The starting design is a 91-residue helical minibinder that lies against a DUF7446 family protein from Gammaproteobacteria. Every structure and every effect on binding described here is a computer prediction, not a measurement.

Target sequence: MANLHVVPSPLTNRIYCGGVAKNGQTWLSNKTDVTGETCAAVAMHVIQNGAPVVVTANGVPVYRITVEKLDA

Starting binder sequence: NEDEDEEDEEDEDEAGALVDYSDPEEVVENAALAVMRFILREGARSPKAKRRIFRMMMRKIRRARRAGLSPKGIRILIKVFGRMLRIVLAQ

Modelled complex:
């Protein structure tokens, strides 16, 4: 596995982790659905961080991730 | 700034290619991967980024047609790209 990447699929609406070919366009091997793990890890990170996480693309902010803790 | 043919991702197949054009879901997943990775890295806010994304999508559709992807596979590819364009336009 040359390059491991985490990428959402608009076909399945899941987040996968897997190897990607050096051309950057092809899954190399069996990809793994990591949707639950990723969402949980991000939520815990945001709570521990104490502030929303801002996602950038090419140095430009494009998304903000906030987390609402559920008490019930 | 003169590189018309981008140096980034020239082709989706290589020696020992993993893309099976007889499998529509595999083709669509890989085409979407390429476009989604570009969006994640470069964003889609600027007009230049939007043009590059559209160009990538059109190239993937044309290549899939040339490679013999079924009409059903082409419809799925276009539908998925249409969904991604909503993301692009929202940025």
């Amino acid at each position: 596995m040359a390059n491991l990447h985490v990428v959402p699929s608009p076909l399945t609406n899941r987040i996968y982790c897997g190897g990607v070919a050096k051309n950057g366009q092809t899954w190399l091997s069996n990809k793994t659905d990591v949707t639950g793990e990723t969402c949980a890890a991000v939520a815990m990170h945001v709570i521990q961080n104490g502030a929303p996480v801002v996602v950038t693309a090419n140095g430009v902010p494009v998304y903000r991730i906030t987390v609402e803790k559920l008490d019930a | 700034n003169e590189d018309e043919d981008e140096e980034d991702e020239e082709d989706e197949d290589e020696a020992g290619a993993l893309v099976d054009y007889s499998d529509p879901e595999e083709v669509v997943e890989n085409a979407a991967l390429a476009v989604m990775r570009f969006i994640l890295r470069e964003g889609a806010r600027s007009p230049k980024a939007k043009r590059r994304i559209f160009r990538m999508m059109m190239r993937k559709i044309r290549r899939a047609r040339r490679a013999g992807l079924s009409p059903k596979g082409i419809r799925i590819l276009i539908k998925v790209f249409g969904r991604m364009l909503r993301i692009v336009l929202a940025q």

The binder's helix 2 supplies most of the interface. Its Leu33 sits among the target's Val7, Val20, Thr26 and Trp27, while its Arg37 hydrogen-bonds to the target's His5 and Gly24 backbone. Helices 2 and 4 together meet the target's loop at Pro10 and Leu11. Each step mutates the binder and is compared with the best design so far, initially this one.

Problem: How would leucine in place of Glu42, with asparagine in place of Arg63, change the predicted interaction with the target?

Solution: It would weaken it greatly, and both mutations are dropped. Glu42 in helix 2 only grazes the target's Ala57 and Asn58, and Arg63 in helix 3 has no stable target contact. Yet the variant cannot be placed reliably on the target, a loss these sparse contacts do not explain.

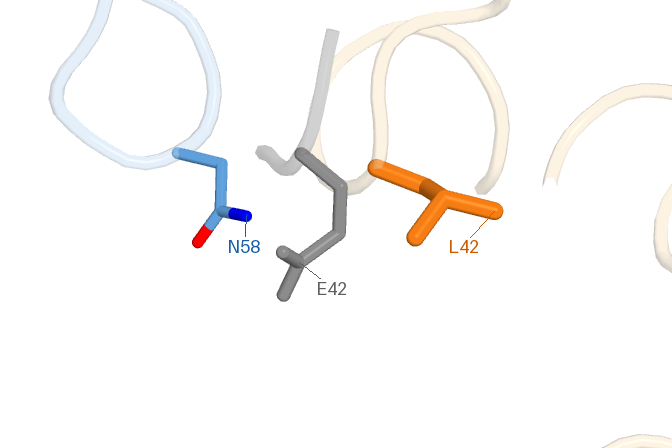
Leucine in place of Glu42 near Asn58, with the old side chain gray, the new one orange and the target blue. These views use one predicted model apiece and draw its polar contacts as dashes; the text goes by what most predictions agree on, which may be fewer bonds.

Problem: Would a variant with glutamine in place of both Glu12 and Leu33 be expected to bind less well than the best design so far?

Solution: Yes, less well, so it is set aside. Position 12 in helix 1 loses a backbone hydrogen bond to the target's Asn23. Gln33 keeps the target's Val20 and Trp27 and bonds to its Gln25 backbone, but gives up its Val7 and Thr26. A polar amide may suit this largely hydrophobic patch poorly.

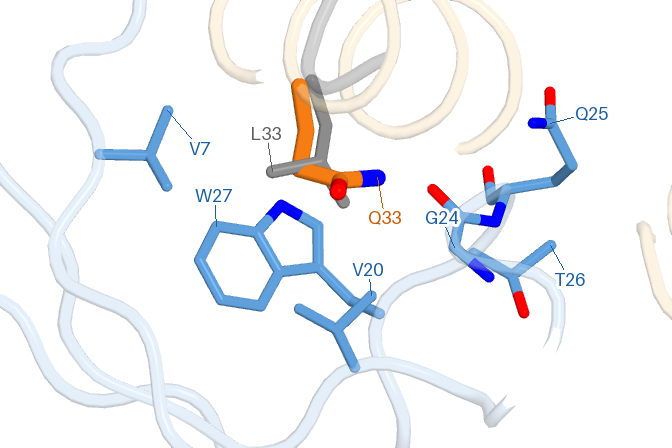
Glutamine in place of Leu33, with the target's Val7, Val20, Thr26 and Trp27.

Problem: In what direction, if any, would glycine in place of Leu18 and aspartate in place of Glu29 move predicted binding?

Solution: Downward, and neither is kept. Asp29 forms a salt bridge with the target's Lys31, but loses the glutamate's hydrogen bond to the target's Ser9 and its packing on Leu11, perhaps through shorter reach. Gly18 gives up light contact with the target's Thr26 and Leu28, and may also loosen helix 1.

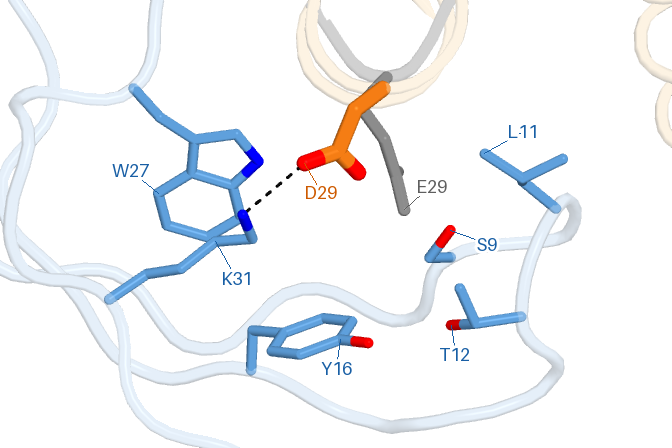
Aspartate in place of Glu29, with the target's Ser9, Leu11 and Lys31.

Problem: Does a variant with alanine in place of Glu14 and valine in place of Glu42 bind less well, as modelled, than the best design so far?

Solution: Yes, far less well by prediction, and it is discarded. Glu14 in helix 1 only brushes the target's Lys22, yet no reliable bound arrangement emerges. Both hydrophobic replacements of Glu42 have now had this result, so the glutamate may matter, though neither comes alone.

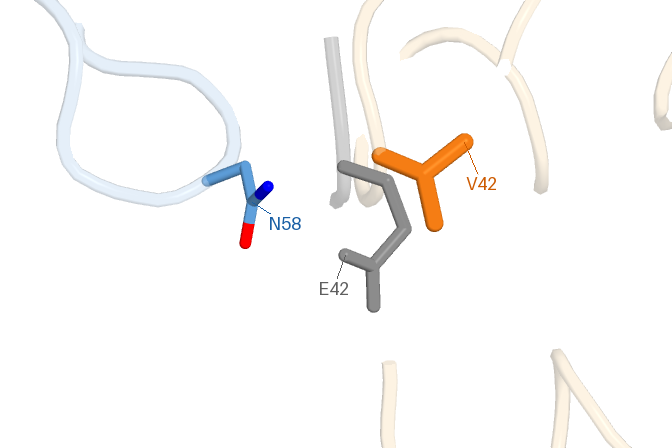
Valine in place of Glu42, near the target's Asn58.

Problem: How would serine in place of Ala32 and leucine in place of Ile76 change the modelled interaction?

Solution: It would strengthen it, and both are carried forward. Ser32 rests on the target's Pro10, as alanine does. In helix 4, Leu76 packs against the target's Leu11, which isoleucine hardly reaches. The binder's Glu25 also settles onto that leucine, and its Arg83 bonds to the same residue's backbone. Fuller enclosure of this hydrophobic side chain plausibly helps, though neither mutation can take sole credit.

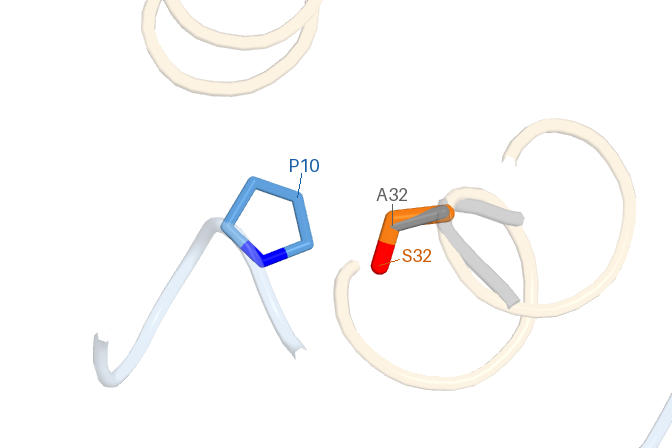
Serine in place of Ala32, beside the target's Pro10.

Problem: Would a variant with methionine in place of Leu40 be predicted to bind less well than the best design so far?

Solution: No, it would bind better, and Met40 stays. Both side chains pack from helix 2 onto the target's Val7, so the contacts do not explain the gain. Flexible, unbranched methionine may simply fit this strand more comfortably.

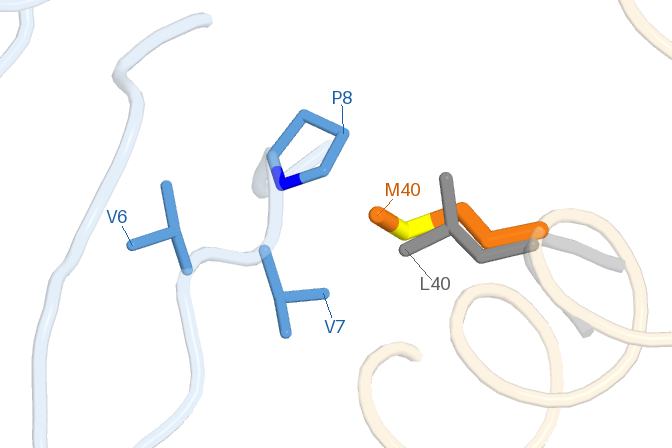
Methionine in place of Leu40, beside the target's Val6, Val7 and Pro8.

Problem: Which way, if at all, would leucine in place of Ala34 and tryptophan in place of Arg45 move computed binding?

Solution: Sharply downward, so both are dropped. Position 34 in helix 2 touches the target's Gln25 either way. Arg45, in a loop, hydrogen-bonds to the target's Pro61 backbone, whereas tryptophan packs on the target's Ala57 instead. The binder's Gln91 also stops packing on the target's Tyr63. Losing a polar anchor may be costly, as may extra bulk at 34.

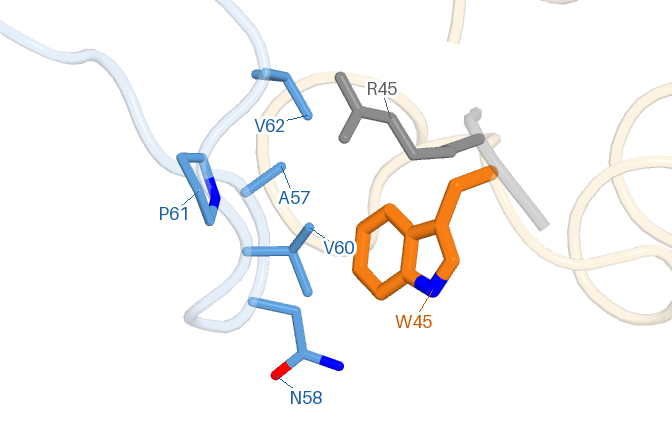
Tryptophan in place of Arg45, with the target's Ala57 and Pro61.

Problem: Does a variant with alanine in place of Asp11 and isoleucine in place of Met84 bind less well, in the prediction, than the best design so far?

Solution: No, it is predicted to bind better, and both mutations are kept. Position 11 in helix 1 trades a backbone hydrogen bond to the target's Asn23 for a faint touch on its Gln25. Ile84 in helix 4 packs on the target's Pro10, as methionine does, and the binder's Arg83 now joins it, while Met36 leaves the target's Val7. Snugger packing around the proline is one possible reason.

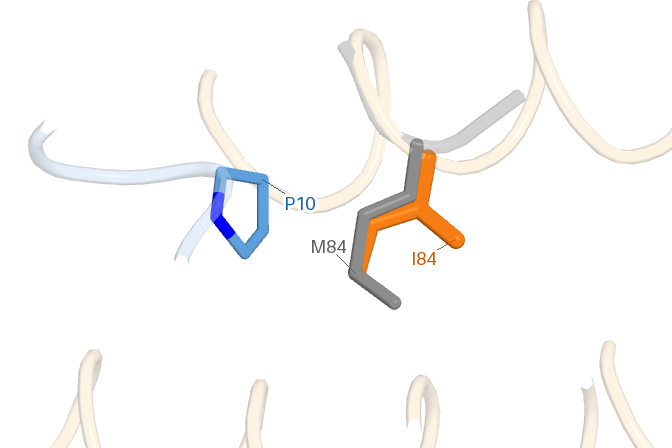
Isoleucine in place of Met84, beside the target's Pro10.

Problem: How would serine in place of Arg37 change the predicted interaction?

Solution: It would weaken it severely, so arginine stays. Arg37 packs on the target's His5 and Val7 and hydrogen-bonds to its His5 and Gly24 backbone. Serine touches only the target's Trp27. The binder shifts, gaining contacts with the target's Tyr16 and Asn23 while its Glu25 and Glu29 leave the target's Leu11. This lone mutation suggests that arginine's length and polar tip hold the binder in position.

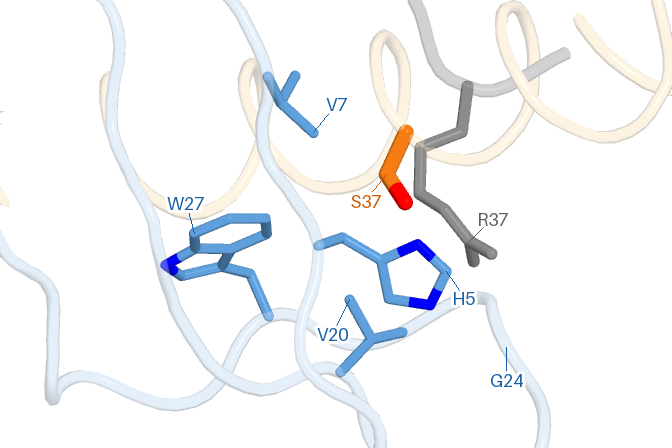
Serine in place of Arg37, with the target's His5, Val7, Gly24 and Trp27.

Problem: Would a variant with phenylalanine in place of Leu33 and valine in place of Leu76 be expected to bind less well than the best design so far?

Solution: Yes, much less well, and it is discarded. Phe33 reaches the same target residues as leucine. Val76, however, scarcely meets the target's Leu11, and the binder's Glu25 loses that contact too. Uncovering Leu11 probably hurts, although the aromatic ring may share the blame.

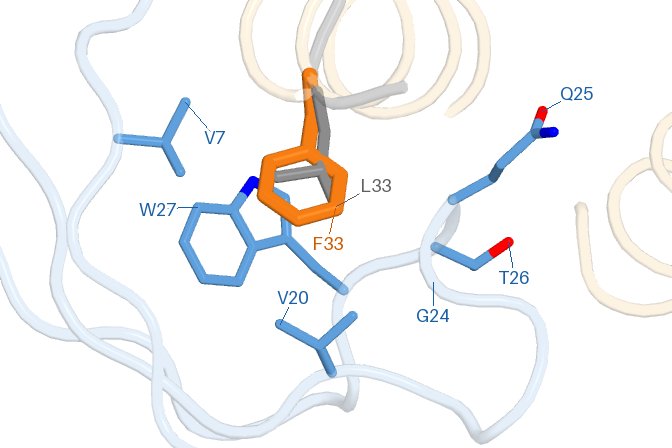
Phenylalanine in place of Leu33, among the target's Val7, Val20, Gln25, Thr26 and Trp27.

Problem: In what direction, if any, would valine in place of Leu33 and leucine in place of Lys60 move modelled binding?

Solution: Steeply downward, and neither is kept. The shorter Val33 no longer reaches the target's Val20 or Gln25. Leu60 in helix 3 cannot make lysine's hydrogen bond to that same Gln25, so two holds on one loop go together. The binder's Arg83 also loses some of its grip on the target's Pro10 and Leu11.

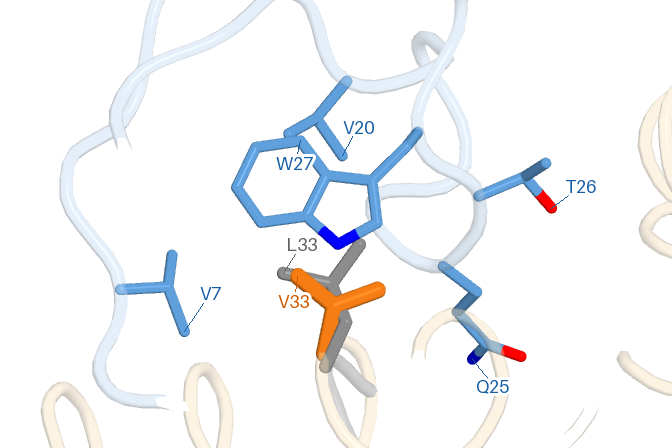
Valine in place of Leu33, with the target's Val7, Val20, Gln25, Thr26 and Trp27.

Problem: Does a variant with tyrosine in place of Glu25 and leucine in place of Ser32 bind less well, as computed, than the best design so far?

Solution: Yes, predicted binding falls a long way, and both are dropped. Leu32 touches the target's Ser9 and Leu11 as well as Pro10. But Tyr25 and the binder's Leu76 lose the target's Leu11, and the binder's Val80 loses both Pro10 and Leu11. A bulky residue at 32 may wedge helix 4 away from this loop.

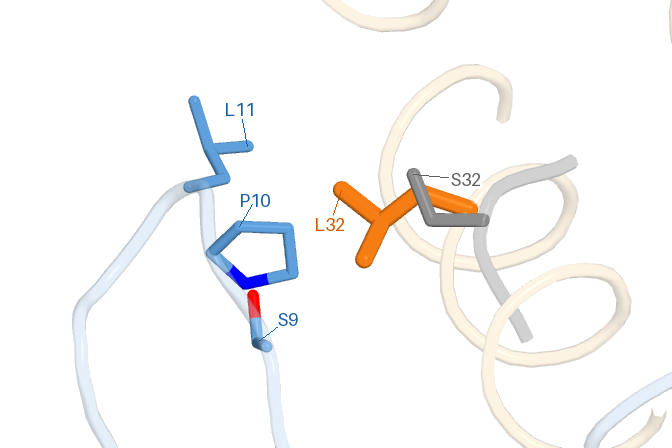
Leucine in place of Ser32, against the target's Ser9, Pro10 and Leu11.

Problem: How would phenylalanine in place of Leu33, now with tyrosine in place of Arg41, change the predicted interaction?

Solution: It would weaken it, so neither is kept. Phe33 again matches leucine's partners, and Tyr41 in helix 2 preserves the main-chain hydrogen bond with the target's Asn58. Elsewhere, the binder's Glu25 leaves the target's Leu11 and its Met40 leaves the target's Pro8. Both Phe33 variants lose that Glu25 contact, hinting that the ring nudges helix 2.

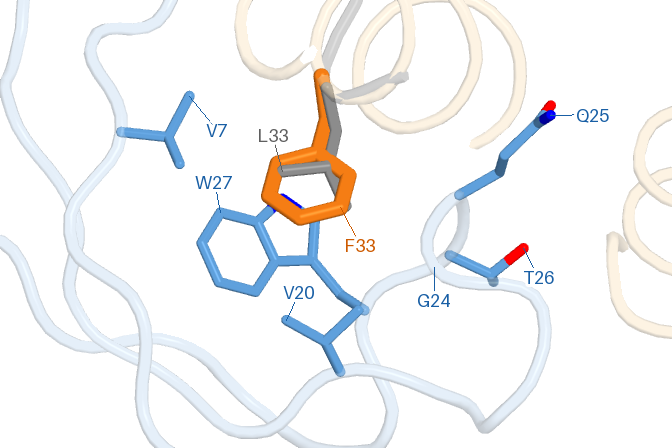
Phenylalanine in place of Leu33, with the target's Val7, Val20, Thr26 and Trp27.

Problem: Would a variant with glutamine in place of Met36 and serine in place of Met40 be predicted to bind less well than the best design so far?

Solution: Yes, less well, and both methionines stay. Together they cover the target's Val7, Pro8 and Pro10. Gln36 packs only on Val7, and Ser40 merely skims the target's Thr56 and Ala57. Polar replacements seem to leave this nonpolar stretch poorly covered.

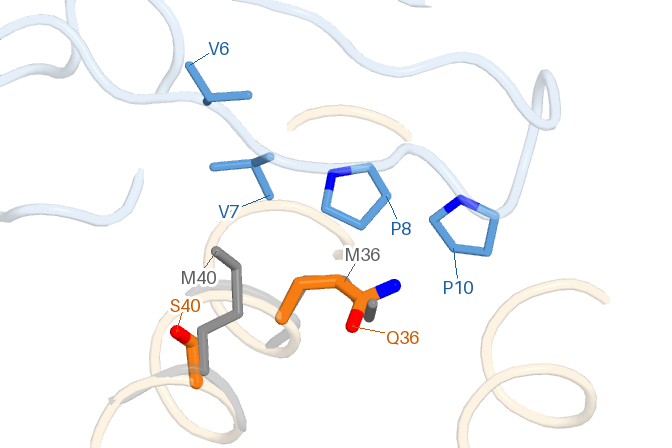
Glutamine in place of Met36 and serine in place of Met40, with the target's Val7, Pro8 and Pro10.

Problem: Which way, if at all, would threonine in place of Lys60 and phenylalanine in place of Val80 move expected binding?

Solution: Far downward, and both are discarded. The variant has no trustworthy position on the target, so its new contacts are unknown. Threonine may be too short for lysine's bond to the target's Gln25, and phenylalanine too large for valine's place against the target's Pro10 and Leu11.

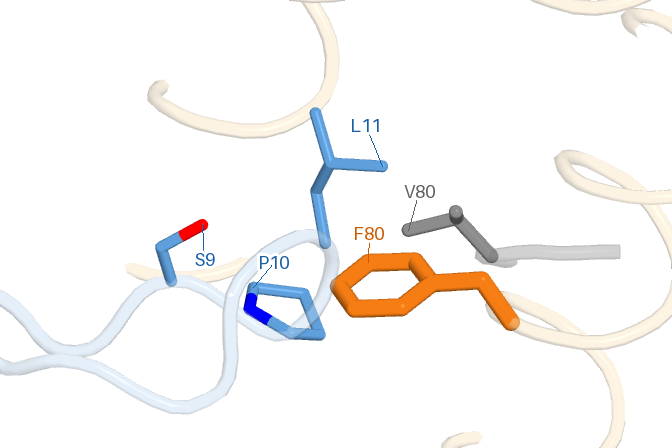
Phenylalanine in place of Val80, laid onto the earlier design's pose beside the target's Pro10 and Leu11.

Problem: Does a variant with glutamine in place of Val28 and isoleucine in place of Glu29 bind less well, as modelled, than the best design so far?

Solution: Yes, far less well by prediction, and it is set aside. Both original helix 2 residues pack on the target's Leu11, and Glu29 bonds to the target's Ser9. The variant cannot be placed with confidence, perhaps because glutamine makes a hydrophobic contact polar and isoleucine's side chain cannot hydrogen-bond.

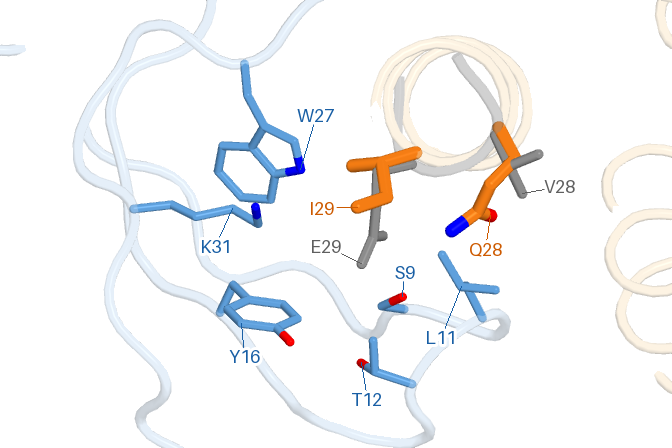
Glutamine in place of Val28 and isoleucine in place of Glu29, laid onto the earlier design's pose near the target's Ser9 and Leu11.

Problem: How would alanine in place of Val28 and methionine in place of Ile84 change the computed interaction?

Solution: It would weaken it, and neither is kept. Ala28 still meets the target's Leu11 and Met84 its Pro10. The binder's Met36 regains the target's Val7, but its Glu25 slips off Leu11. Smaller alanine may cover the loop less fully, or restoring methionine may undo part of the earlier gain.

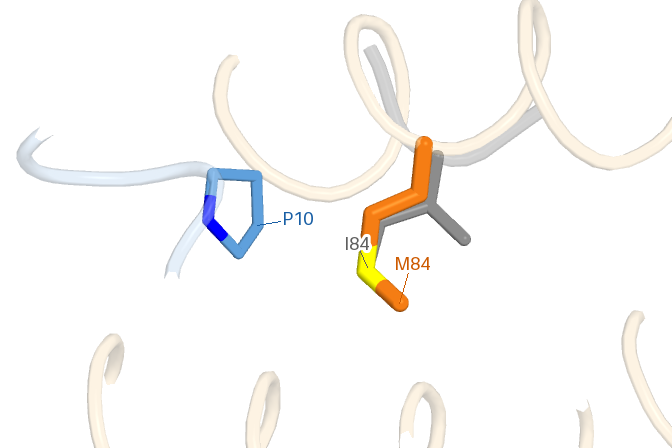
Methionine in place of Ile84, beside the target's Pro10.

The best design overall carries Ala11, Ser32, Met40, Leu76 and Ile84. Its interface is modelled with confidence, and it is predicted to bind far better than the starting design.

Final binder sequence: NEDEDEEDEEAEDEAGALVDYSDPEEVVENASLAVMRFIMREGARSPKAKRRIFRMMMRKIRRARRAGLSPKGIRLLIKVFGRILRIVLAQ

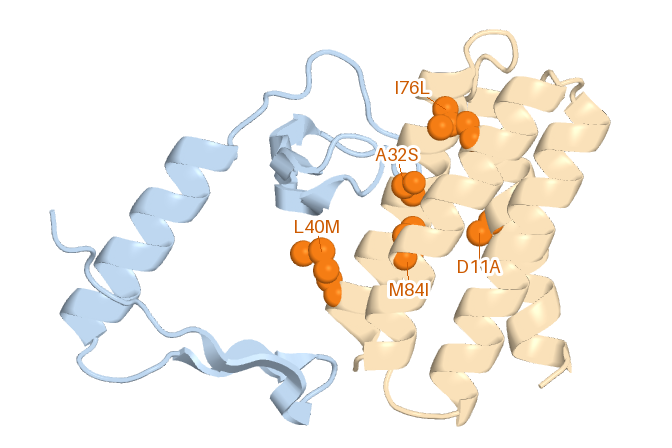
The final complex, with the target pale blue, the binder pale orange and the side chains that differ from the start as orange spheres.

For this target, the predictions favor a binder that closely surrounds the target's Pro10 and Leu11, using Val28, Leu76, Val80 and Ile84, with Glu25 and Arg83 alongside and a small residue at 32. They favor methionines at binder positions 36 and 40 over the target's Val7 to Pro10 stretch, and leucine at 33 in the patch around the target's Trp27. Long polar side chains appear to anchor this packing: Arg37 to the target's His5 and Gly24, Glu29 to its Ser9, Lys60 to its Gln25 and Arg45 to its Pro61.

The predictions argue against shortening those anchors, adding bulk at 32 or 80, making the hydrophobic contacts polar, or making Glu42 hydrophobic. Only the preferences for Arg37 and Met40 rest on single mutations; the others are inferred from pairs.